Side-chain changes in a minibinder against a bacterial Suppressor of fused domain protein

The target was a bacterial Suppressor of fused domain protein, possibly one domain of it: MRAVTEDDKKIAKTVLSAFKGGSPVVRNYFNDSHDVSVDILSVVGTPDVDISSYGTIGLSDYPMLECGKKNPTRLELCGAALSSFTLFPNILSEAAFTIIKSSEVWRPGHFLKNIVGHYELESSLRSLYFTTPFFWEEDLHELNLNGKAINWLMCFPISDAELGYLEKYGEAQFENMLEAAGVNVFDTSRSSCV

The starting design was an 89-residue minibinder: MEKLTKEEIKEKLEELKIEKIRELKALGYSKEEIKEELIDLFKYYNEQNPDIFDIEDDEEFEFFAEMMVDDPNSFELFLYMLGFPPEEN

Modelled complex:
């Protein structure tokens, strides 16, 4: 069980402030080997009554490396999903563990193939997409804590067809297409928009 | 008074939340009045137990009081903000 640090408390306060209401819960999640864990703060009923919001706490303890050199950016993950999509926090924790294990720099436009399908078996949205936290842009600003520059990536499930579009046309075109189609990325029951 | 362990303090805070909030509601206090009473109580505990209650300003006291009013799940986050590890999922 990881200890709760002063950095963890400041991250939790920032995330809770961004989510604006509800009944917050924090739970600890272990990887399969039980040698790494992160905490996940969740709030039911925000931003909408049928949606739950989630944020990781502790991923930012791990530096990311670019060409063997520490990148000054540290990450936490956030996202939201239908409350009935009960394993979304497990998906988010698995994404965090993947980042920790790889030690590679993770950026907007990245994705994890099939990670959603490992947990939500009947979901047609099988992969997880990473982007800037545009929904919480005003609230999830960079935190500078003890020499760490902490930033957020927002995660949401995407379909195989959407992943194909992303791979073919790139991040900018993909996000423009989602916006133009009016996609609610938190609606984890949605159909593929392509 | 003997210095309490972290677990003993957790137990006392759980008793306090159940008993004090119920008492104030039974007396007809509004949510804002209960919040004010909790803020005063947290400030009192912070003065008596500074090693454990590291609450820096009035905004933090208000934040904690709001978490506890009428929401037993927010008590877990309150404990987290005091440095108590969360339960394993």
């Amino acid at each position: 069980m990881r200890a709760v640090t002063e950095d963890d408390k400041k991250i939790a306060k920032t995330v809770l402030s961004a989510f604006k209401g509800g009944s917050p819960v924090v739970r600890n999640y272990f990887n399969d080997s039980h040698d790494v864990s992160v905490d996940i703060l969740s709030v039911v009923g925000t931003p909408d009554v049928d949606i739950s919001s989630y944020g990781t706490i502790g991923l930012s303890d791990y530096p990311m490396l670019e060409c063997g050199k520490k990148n000054p950016t540290r990450l936490e993950l956030c996202g939201a999903a239908l409350s009935s999509f009960t394993l979304f926090p497990n998906i988010l924790s698995e994404a965090a563990f993947t980042i920790i294990k790889s030690s590679e720099v993770w950026r907007p436009g990245h994705f994890l193939k099939n990670i959603v399908g490992h947990y939500e078996l009947e979901s047609s949205l099988r992969s997880l997409y990473f982007t800037t936290p545009f929904f919480w842009e005003e609230d999830l600003h960079e935190l500078n804590l003890n020499g760490k520059a902490i930033n957020w990536l927002m995660c949401f499930p995407i379909s195989d067809a959407e992943l194909g579009y992303l791979e073919k046309y790139g991040e900018a075109q993909f996000e423009n297409m989602l916006e133009a189609a009016g996609v609610n990325v938190f609606d984890t029951s949605r159909s593929s928009c392509v | 008074m003997e210095k309490l362990t972290k677990e003993e303090i957790k137990e006392k805070l759980e008793e306090l939340k159940i008993e004090k909030i119920r008492e104030l509601k039974a007396l007809g206090y509004s949510k804002e009045e209960i919040k004010e009473e909790l803020i005063d109580l947290f400030k009192y505990y912070n003065e008596q137990n500074p090693d454990i209650f590291d609450i820096e300003d009035d905004e933090e006291f208000e934040f904690f009081a709001e978490m506890m009013v009428d929401d037993p799940n927010s008590f877990e986050l309150f404990l987290y903000m005091l440095g108590f590890p969360p339960e394993e999922n």

Nothing was measured; all structures and binding effects here are computational predictions.

The binder lay across a target helix, the adjacent strands and a loop. From its fourth helix, L77 rested on target L16 and P24, Y80 sat among target V4, D8, A12, V26, D39 and I57, and M81 lay against target K9 and K13. Binder E60 and E76 formed salt bridges with target K13 and R27, respectively, and the C-terminal tail ran along the target strand from V26 onward. Each step was compared with the reference, the best design up to that point.

Step 1. The bottom line on E60→L + L82→F was no predicted shift in binding. In the binder's third helix, L60 traded the salt bridge to target K13 for nonpolar contact with K9 and K13. Neighboring binder E59 took up the bridge, which may have compensated. Position 82 only grazed target K9 with either side chain. Neither change was kept.

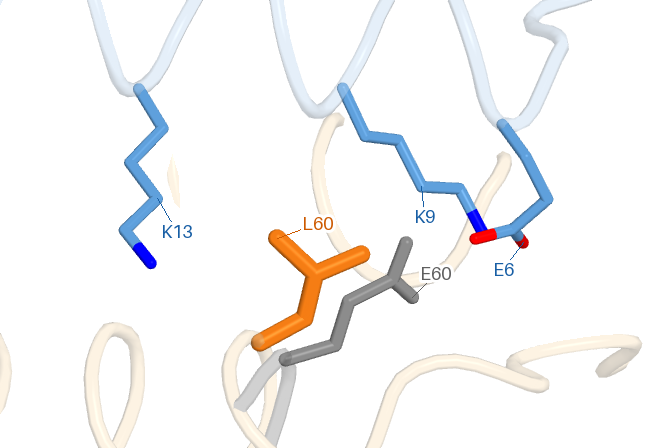
E60→L near target E6, K9 and K13, with the old binder laid onto the new pose; the old side chain is gray, the new one orange and target residues blue. Here and below, any dashes link polar atoms that lie close in one sampled model; a bond that most other predictions lack is treated as absent in the text.

Step 2. Variant N73→H + Y80→W was predicted to lower affinity. W80 kept the tyrosine's hydrogen bond to target D39 and reached K9, but no longer nestled against D39, and neither did binder P86. The larger indole may have fitted this site less well. H73, in the fourth helix, remained as peripheral as the asparagine. The reference stood.

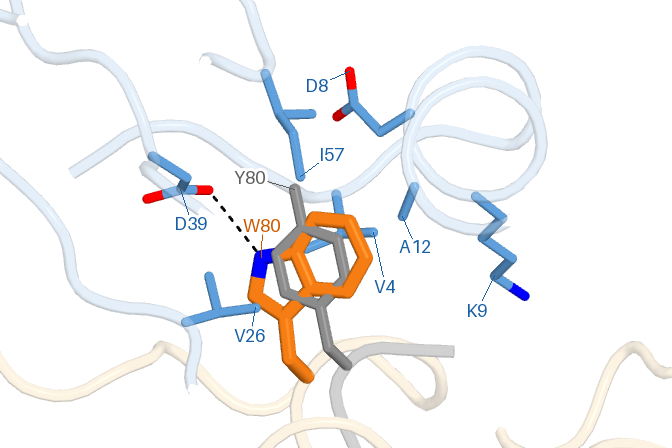
Y80→W among target V4, D8, K9, A12, V26, D39 and I57.

Step 3. With L82→Q + E87→S, the reference was about matched as a predicted binder. Q82 stayed at the fringe of target K9. In the tail, S87 added contact with target R27 and preserved the main-chain hydrogen bond to N28, which needs no particular side chain. The pair was set aside.

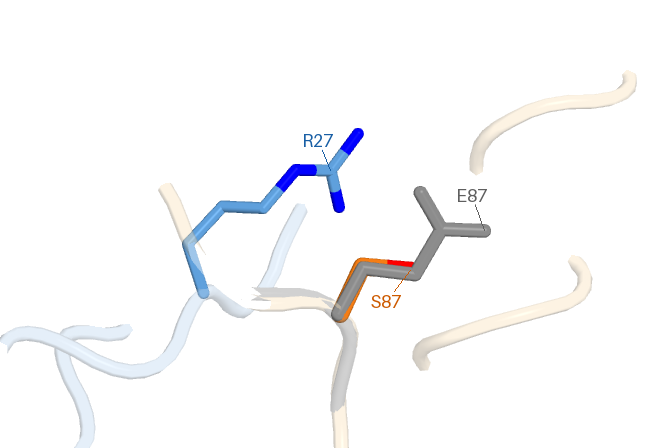
E87→S beside target R27.

Step 4. For D54→E + E60→D + E87→Q, computed binding was essentially unaffected. Loop residue 54 still held a negative charge near target E6, and the shorter D60 still bridged to target K13, so the charge pattern was the same. Q87 gained a hydrogen bond to target R27 without evident benefit. None was retained.

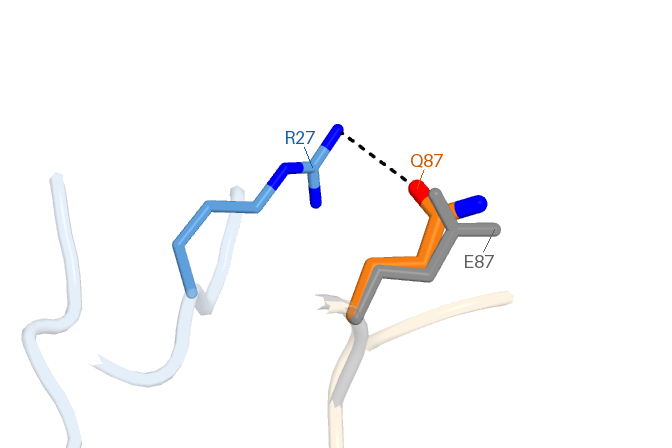
E87→Q beside target R27.

Step 5. D71→N + Y80→W + E88→D came out as affinity-lowering in the model. Loop residue N71 added contacts with target G22 and S23, while the shorter D88 drew back from target F30. W80 again kept its hydrogen bond to target D39, while it and binder P86 lost their close fit against that residue. The repeat of step 2 cast suspicion on tryptophan, although it was never tried alone. The reference was unchanged.

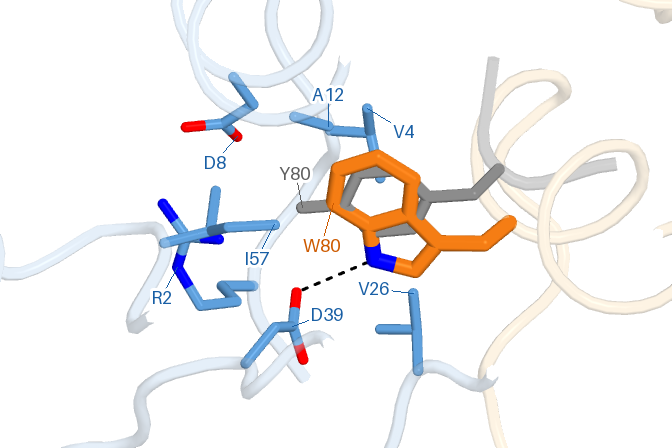
Y80→W among target R2, V4, D8, A12, V26, D39 and I57.

Step 6. F63→K + D71→E + G83→E left the reference the far better predicted binder. The variant could not be placed reliably, so its contacts were unknown. Binder F63 had lain against target K13 and L16, where lysine would put like charge beside one and remove an aromatic partner from the other. D71 had hydrogen-bonded to target S23, and G83, just past the fourth helix, had skimmed V4 and K9. Any of the changes could have been responsible, and all were dropped.

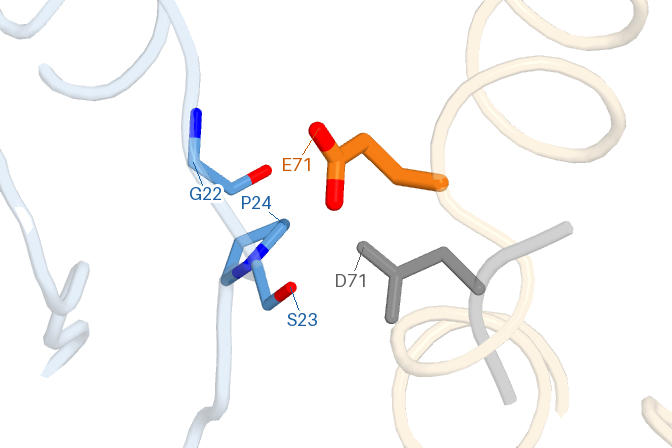
D71→E near target G22, S23 and P24, with the variant laid onto the earlier design's pose.

Step 7. The result for D71→E + Y80→I was much poorer predicted binding, again without a dependable binding mode. Isoleucine has neither the ring that spread across target V4, A12, V26 and I57 nor the hydroxyl that could bond to D39. That was a plausible cause, but D71→E had also been present in step 6 and could not be cleared. Both were discarded.

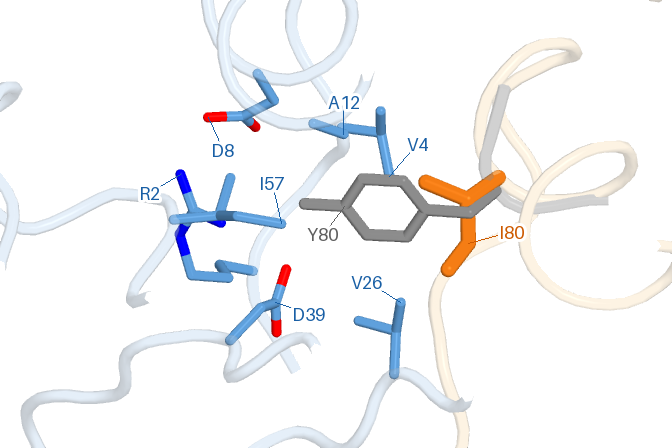
Y80→I among target R2, V4, D8, A12, V26, D39 and I57.

Step 8. Variant N73→L + P86→V was predicted to preserve affinity. L73 settled against target S23, and tail residue V86 kept contact with target V26, R27 and N28 but not D39. Elsewhere, binder L77 reached target V26, while binder M81 and N89 lost their hydrogen bonds to target K9 and Y29, respectively. Gains and losses seemed to cancel, and the reference stayed.

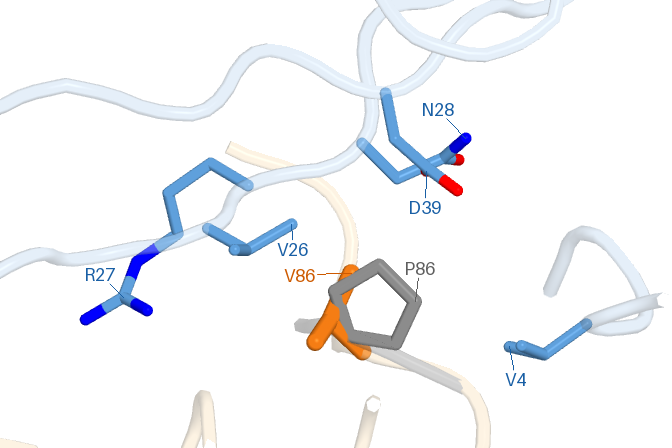
P86→V near target V4, V26, R27, N28 and D39.

Step 9. F63→Y + N73→M + E88→D roughly equaled the reference in modelled binding. Y63 still covered target L16, though no longer K13, suggesting that either aromatic ring could serve. M73 only brushed target S23 and P24, and D88 loosened from target F30. Tolerance of D88 here made it a less likely culprit in step 5. Nothing was carried forward.

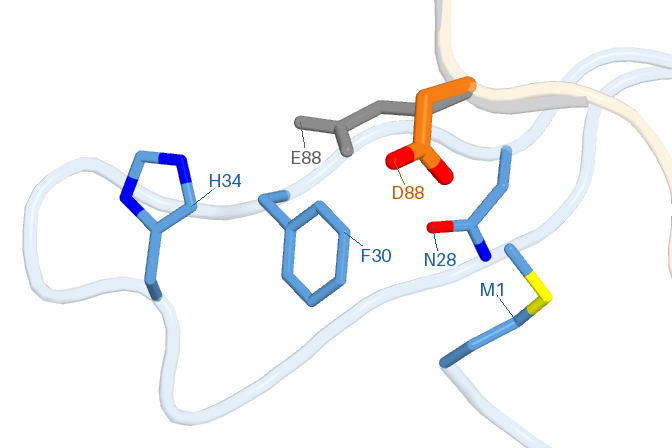
E88→D near target M1, N28, F30 and H34.

Step 10. The bottom line on E76→S + L77→F was improved predicted binding. Both lay in the fourth helix. L77 had touched target L16 and P24, whereas F77 also reached A12, V26 and L41, apparently filling a hydrophobic hollow between helix and sheet. S76 gave up the salt bridge to target R27 and hydrogen-bonded to the V26 backbone, as suits a short polar side chain beside a strand. Their separate shares were unknown. This became the reference.

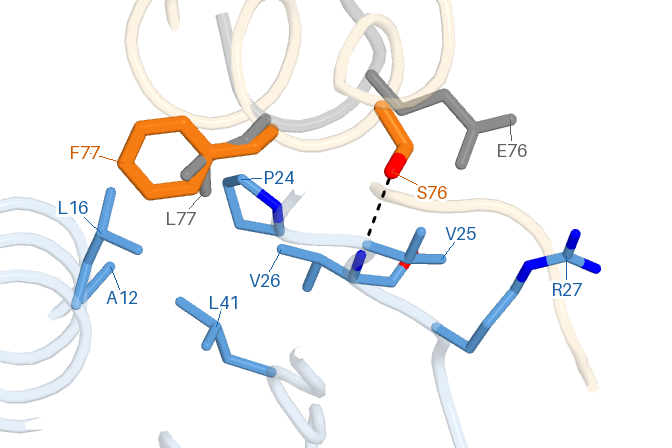
E76→S and L77→F against target A12, L16, P24, V25, V26, R27 and L41.

Step 11. Variant Y80→K + N89→M was computed to lower affinity sharply, and no trustworthy complex emerged. Lysine might have paired with target D8 or D39, but would bring charge into a partly nonpolar site without replacing the ring. Methionine could not reproduce the polar side chain of terminal N89, which had hydrogen-bonded to target Y29. The step 10 design remained the reference.

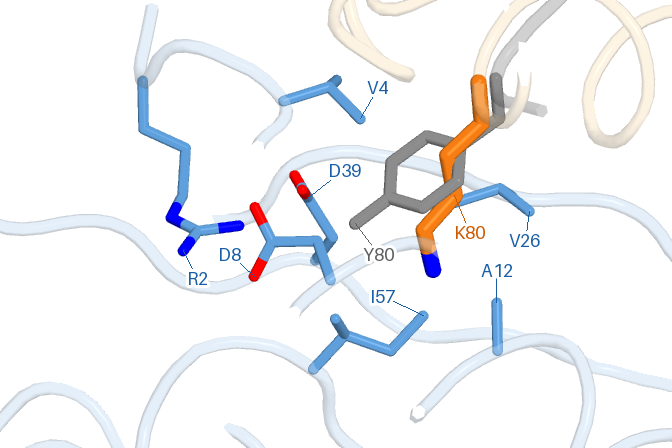
Y80→K among target R2, V4, D8, A12, V26, D39 and I57, with the variant laid onto the earlier design's pose.

Step 12. With E60→Q + E88→L, predicted binding stayed level with the reference. Q60 lost the bridge to target K13 and found no lasting partner. L88 gave up a hydrogen bond that E88 made to target H34 in this reference, and lay against N28 and F30. Neither polar interaction appeared essential. The changes were not kept.

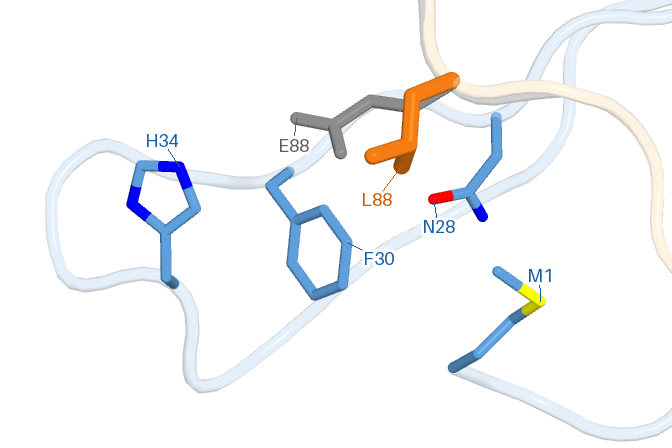
E88→L near target M1, N28, F30 and H34.

Step 13. For S74→R + M81→I, both in the fourth helix, the prediction was poorer binding. The contacts did not explain it: R74 kept target P24 and added S23 and a hydrogen bond to the G22 backbone, while I81 retained the methionine's contacts with target K9 and K13. Crowding by arginine or the weaker helix preference of branched isoleucine may have contributed. The reference held.

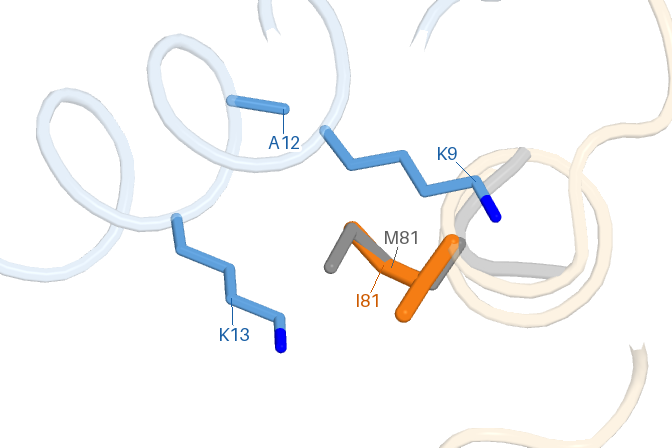
M81→I beside target K9, A12 and K13.

Step 14. M81→Q + E87→Y came out as affinity-preserving in the model. Glutamine, long and unbranched near the backbone like methionine, lay along target K9 and K13 and added a hydrogen bond to the K9 backbone. Y87 simply maintained the main-chain pairing with target N28. Neither was adopted.

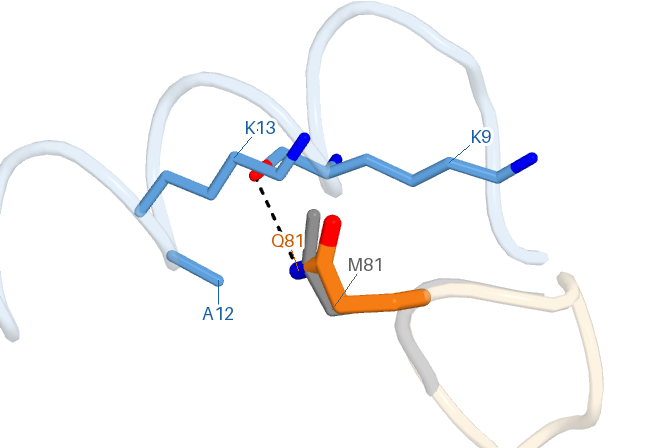
M81→Q beside target K9, A12 and K13.

Step 15. With M67→A + E88→P, the reference was outperformed as a predicted binder. M67, in the third helix, had made no lasting target contact, but A67 touched target S23 and hydrogen-bonded to it through the backbone, while binder D71 let go of S23. Binder F63 gained target L16 and P24, and binder N73 gained V25, suggesting that removing bulk let the helices reseat. P88 kept target F30, lost the bond to H34 and may have stiffened the tail. Both changes entered the reference.

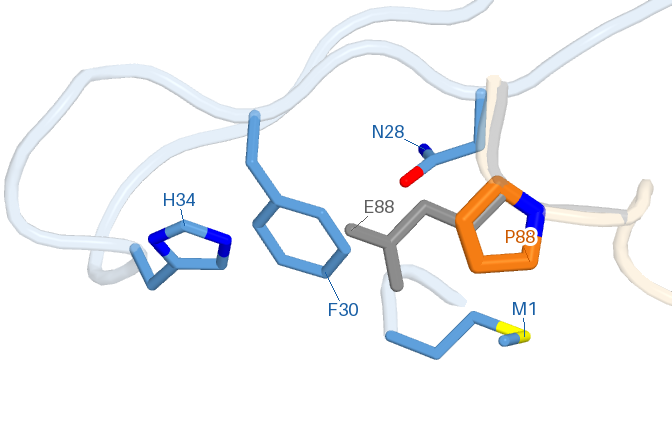
E88→P near target M1, N28, F30 and H34.

Step 16. The outcome of S74→F + L82→W was weaker predicted binding. F74 reached target L16 and P24 but lost the serine's hydrogen bond to the P24 backbone. Binder F63 lost those same target residues, and A67 lost its bond to target S23, so the new ring seemed to displace existing contacts. W82 remained marginal to target K9. As in step 13, a large residue at 74 accompanied a loss. The pair was dropped.

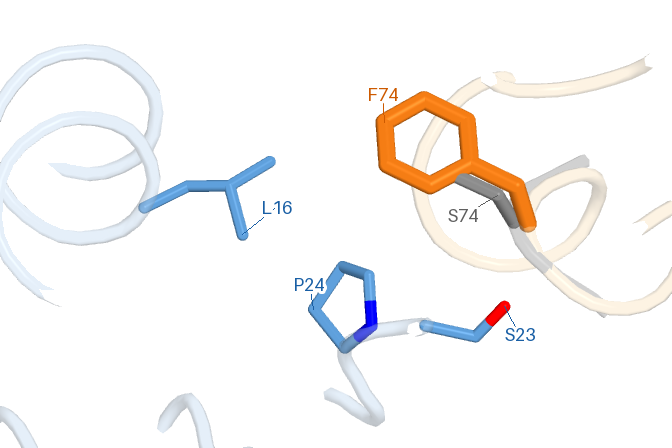
S74→F near target L16, S23 and P24, with the old binder laid onto the new pose.

Step 17. Variant N73→E + F75→M was predicted to enhance affinity. E73 kept contact with target V25 and formed a salt bridge to R27, restoring the kind of pairing given up in step 10. Neighboring position 75 had no lasting target contact before or after, so the bridge was the likelier explanation, though an effect within the binder was possible. Both were carried forward.

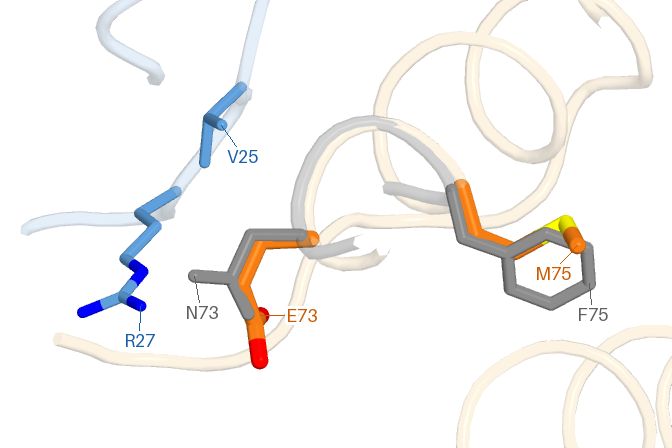
N73→E and F75→M with target V25 and R27.

Step 18. K17→A + D70→Q + P86→A surpassed the reference in predicted binding. At the end of the third helix, D70 had only skimmed target S23, whereas the longer, neutral Q70 hydrogen-bonded to it. A86 kept target V26, R27 and N28 but lost D39, and binder P85 left target V4. Position 17, in the first helix, had no lasting target contact either way. The new bond offered a reason, but no change was isolated. All were kept.

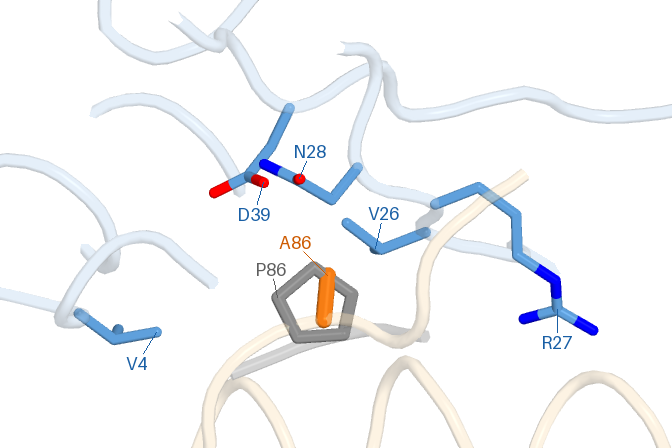
P86→A near target V4, V26, R27, N28 and D39.

The step 18 design was the best overall, with a confidently modelled interface and far better predicted binding than the start. It carried K17→A + M67→A + D70→Q + N73→E + F75→M + E76→S + L77→F + P86→A + E88→P: MEKLTKEEIKEKLEELAIEKIRELKALGYSKEEIKEELIDLFKYYNEQNPDIFDIEDDEEFEFFAEAMVQDPESMSFFLYMLGFPAEPN

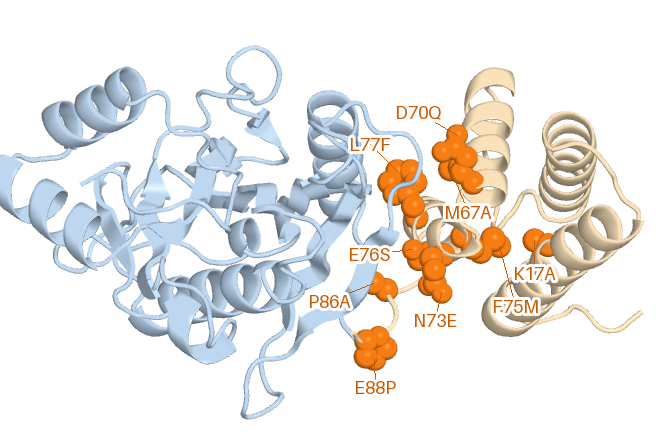
The final complex, with the target pale blue, the binder pale orange and side chains that differ from the start as orange spheres.

Taken together, with the caution that changes always came in groups, the predictions favored an aromatic center on the binder: Y80 in the site bounded by target V4, A12, V26, D39 and I57, F77 over target L16, P24, V26 and L41, and a ring at 63 beside target L16. Around it they favored small residues at binder 67, 74 and 76, close to the target backbone from S23 to V26, with glutamine at 70 reaching target S23 and glutamate at 73 pairing with target R27. Methionine or glutamine suited binder 81 along target K9 and K13. The tail held target N28 through its main chain, and binder 60, 82 and 86 to 88 accepted varied side chains. The predictions argued against replacing Y80, even with tryptophan, and against bulk at 74. Less certainly, they disfavored lysine at 63, glutamate at 71 or 83, isoleucine at 81 and methionine at 89.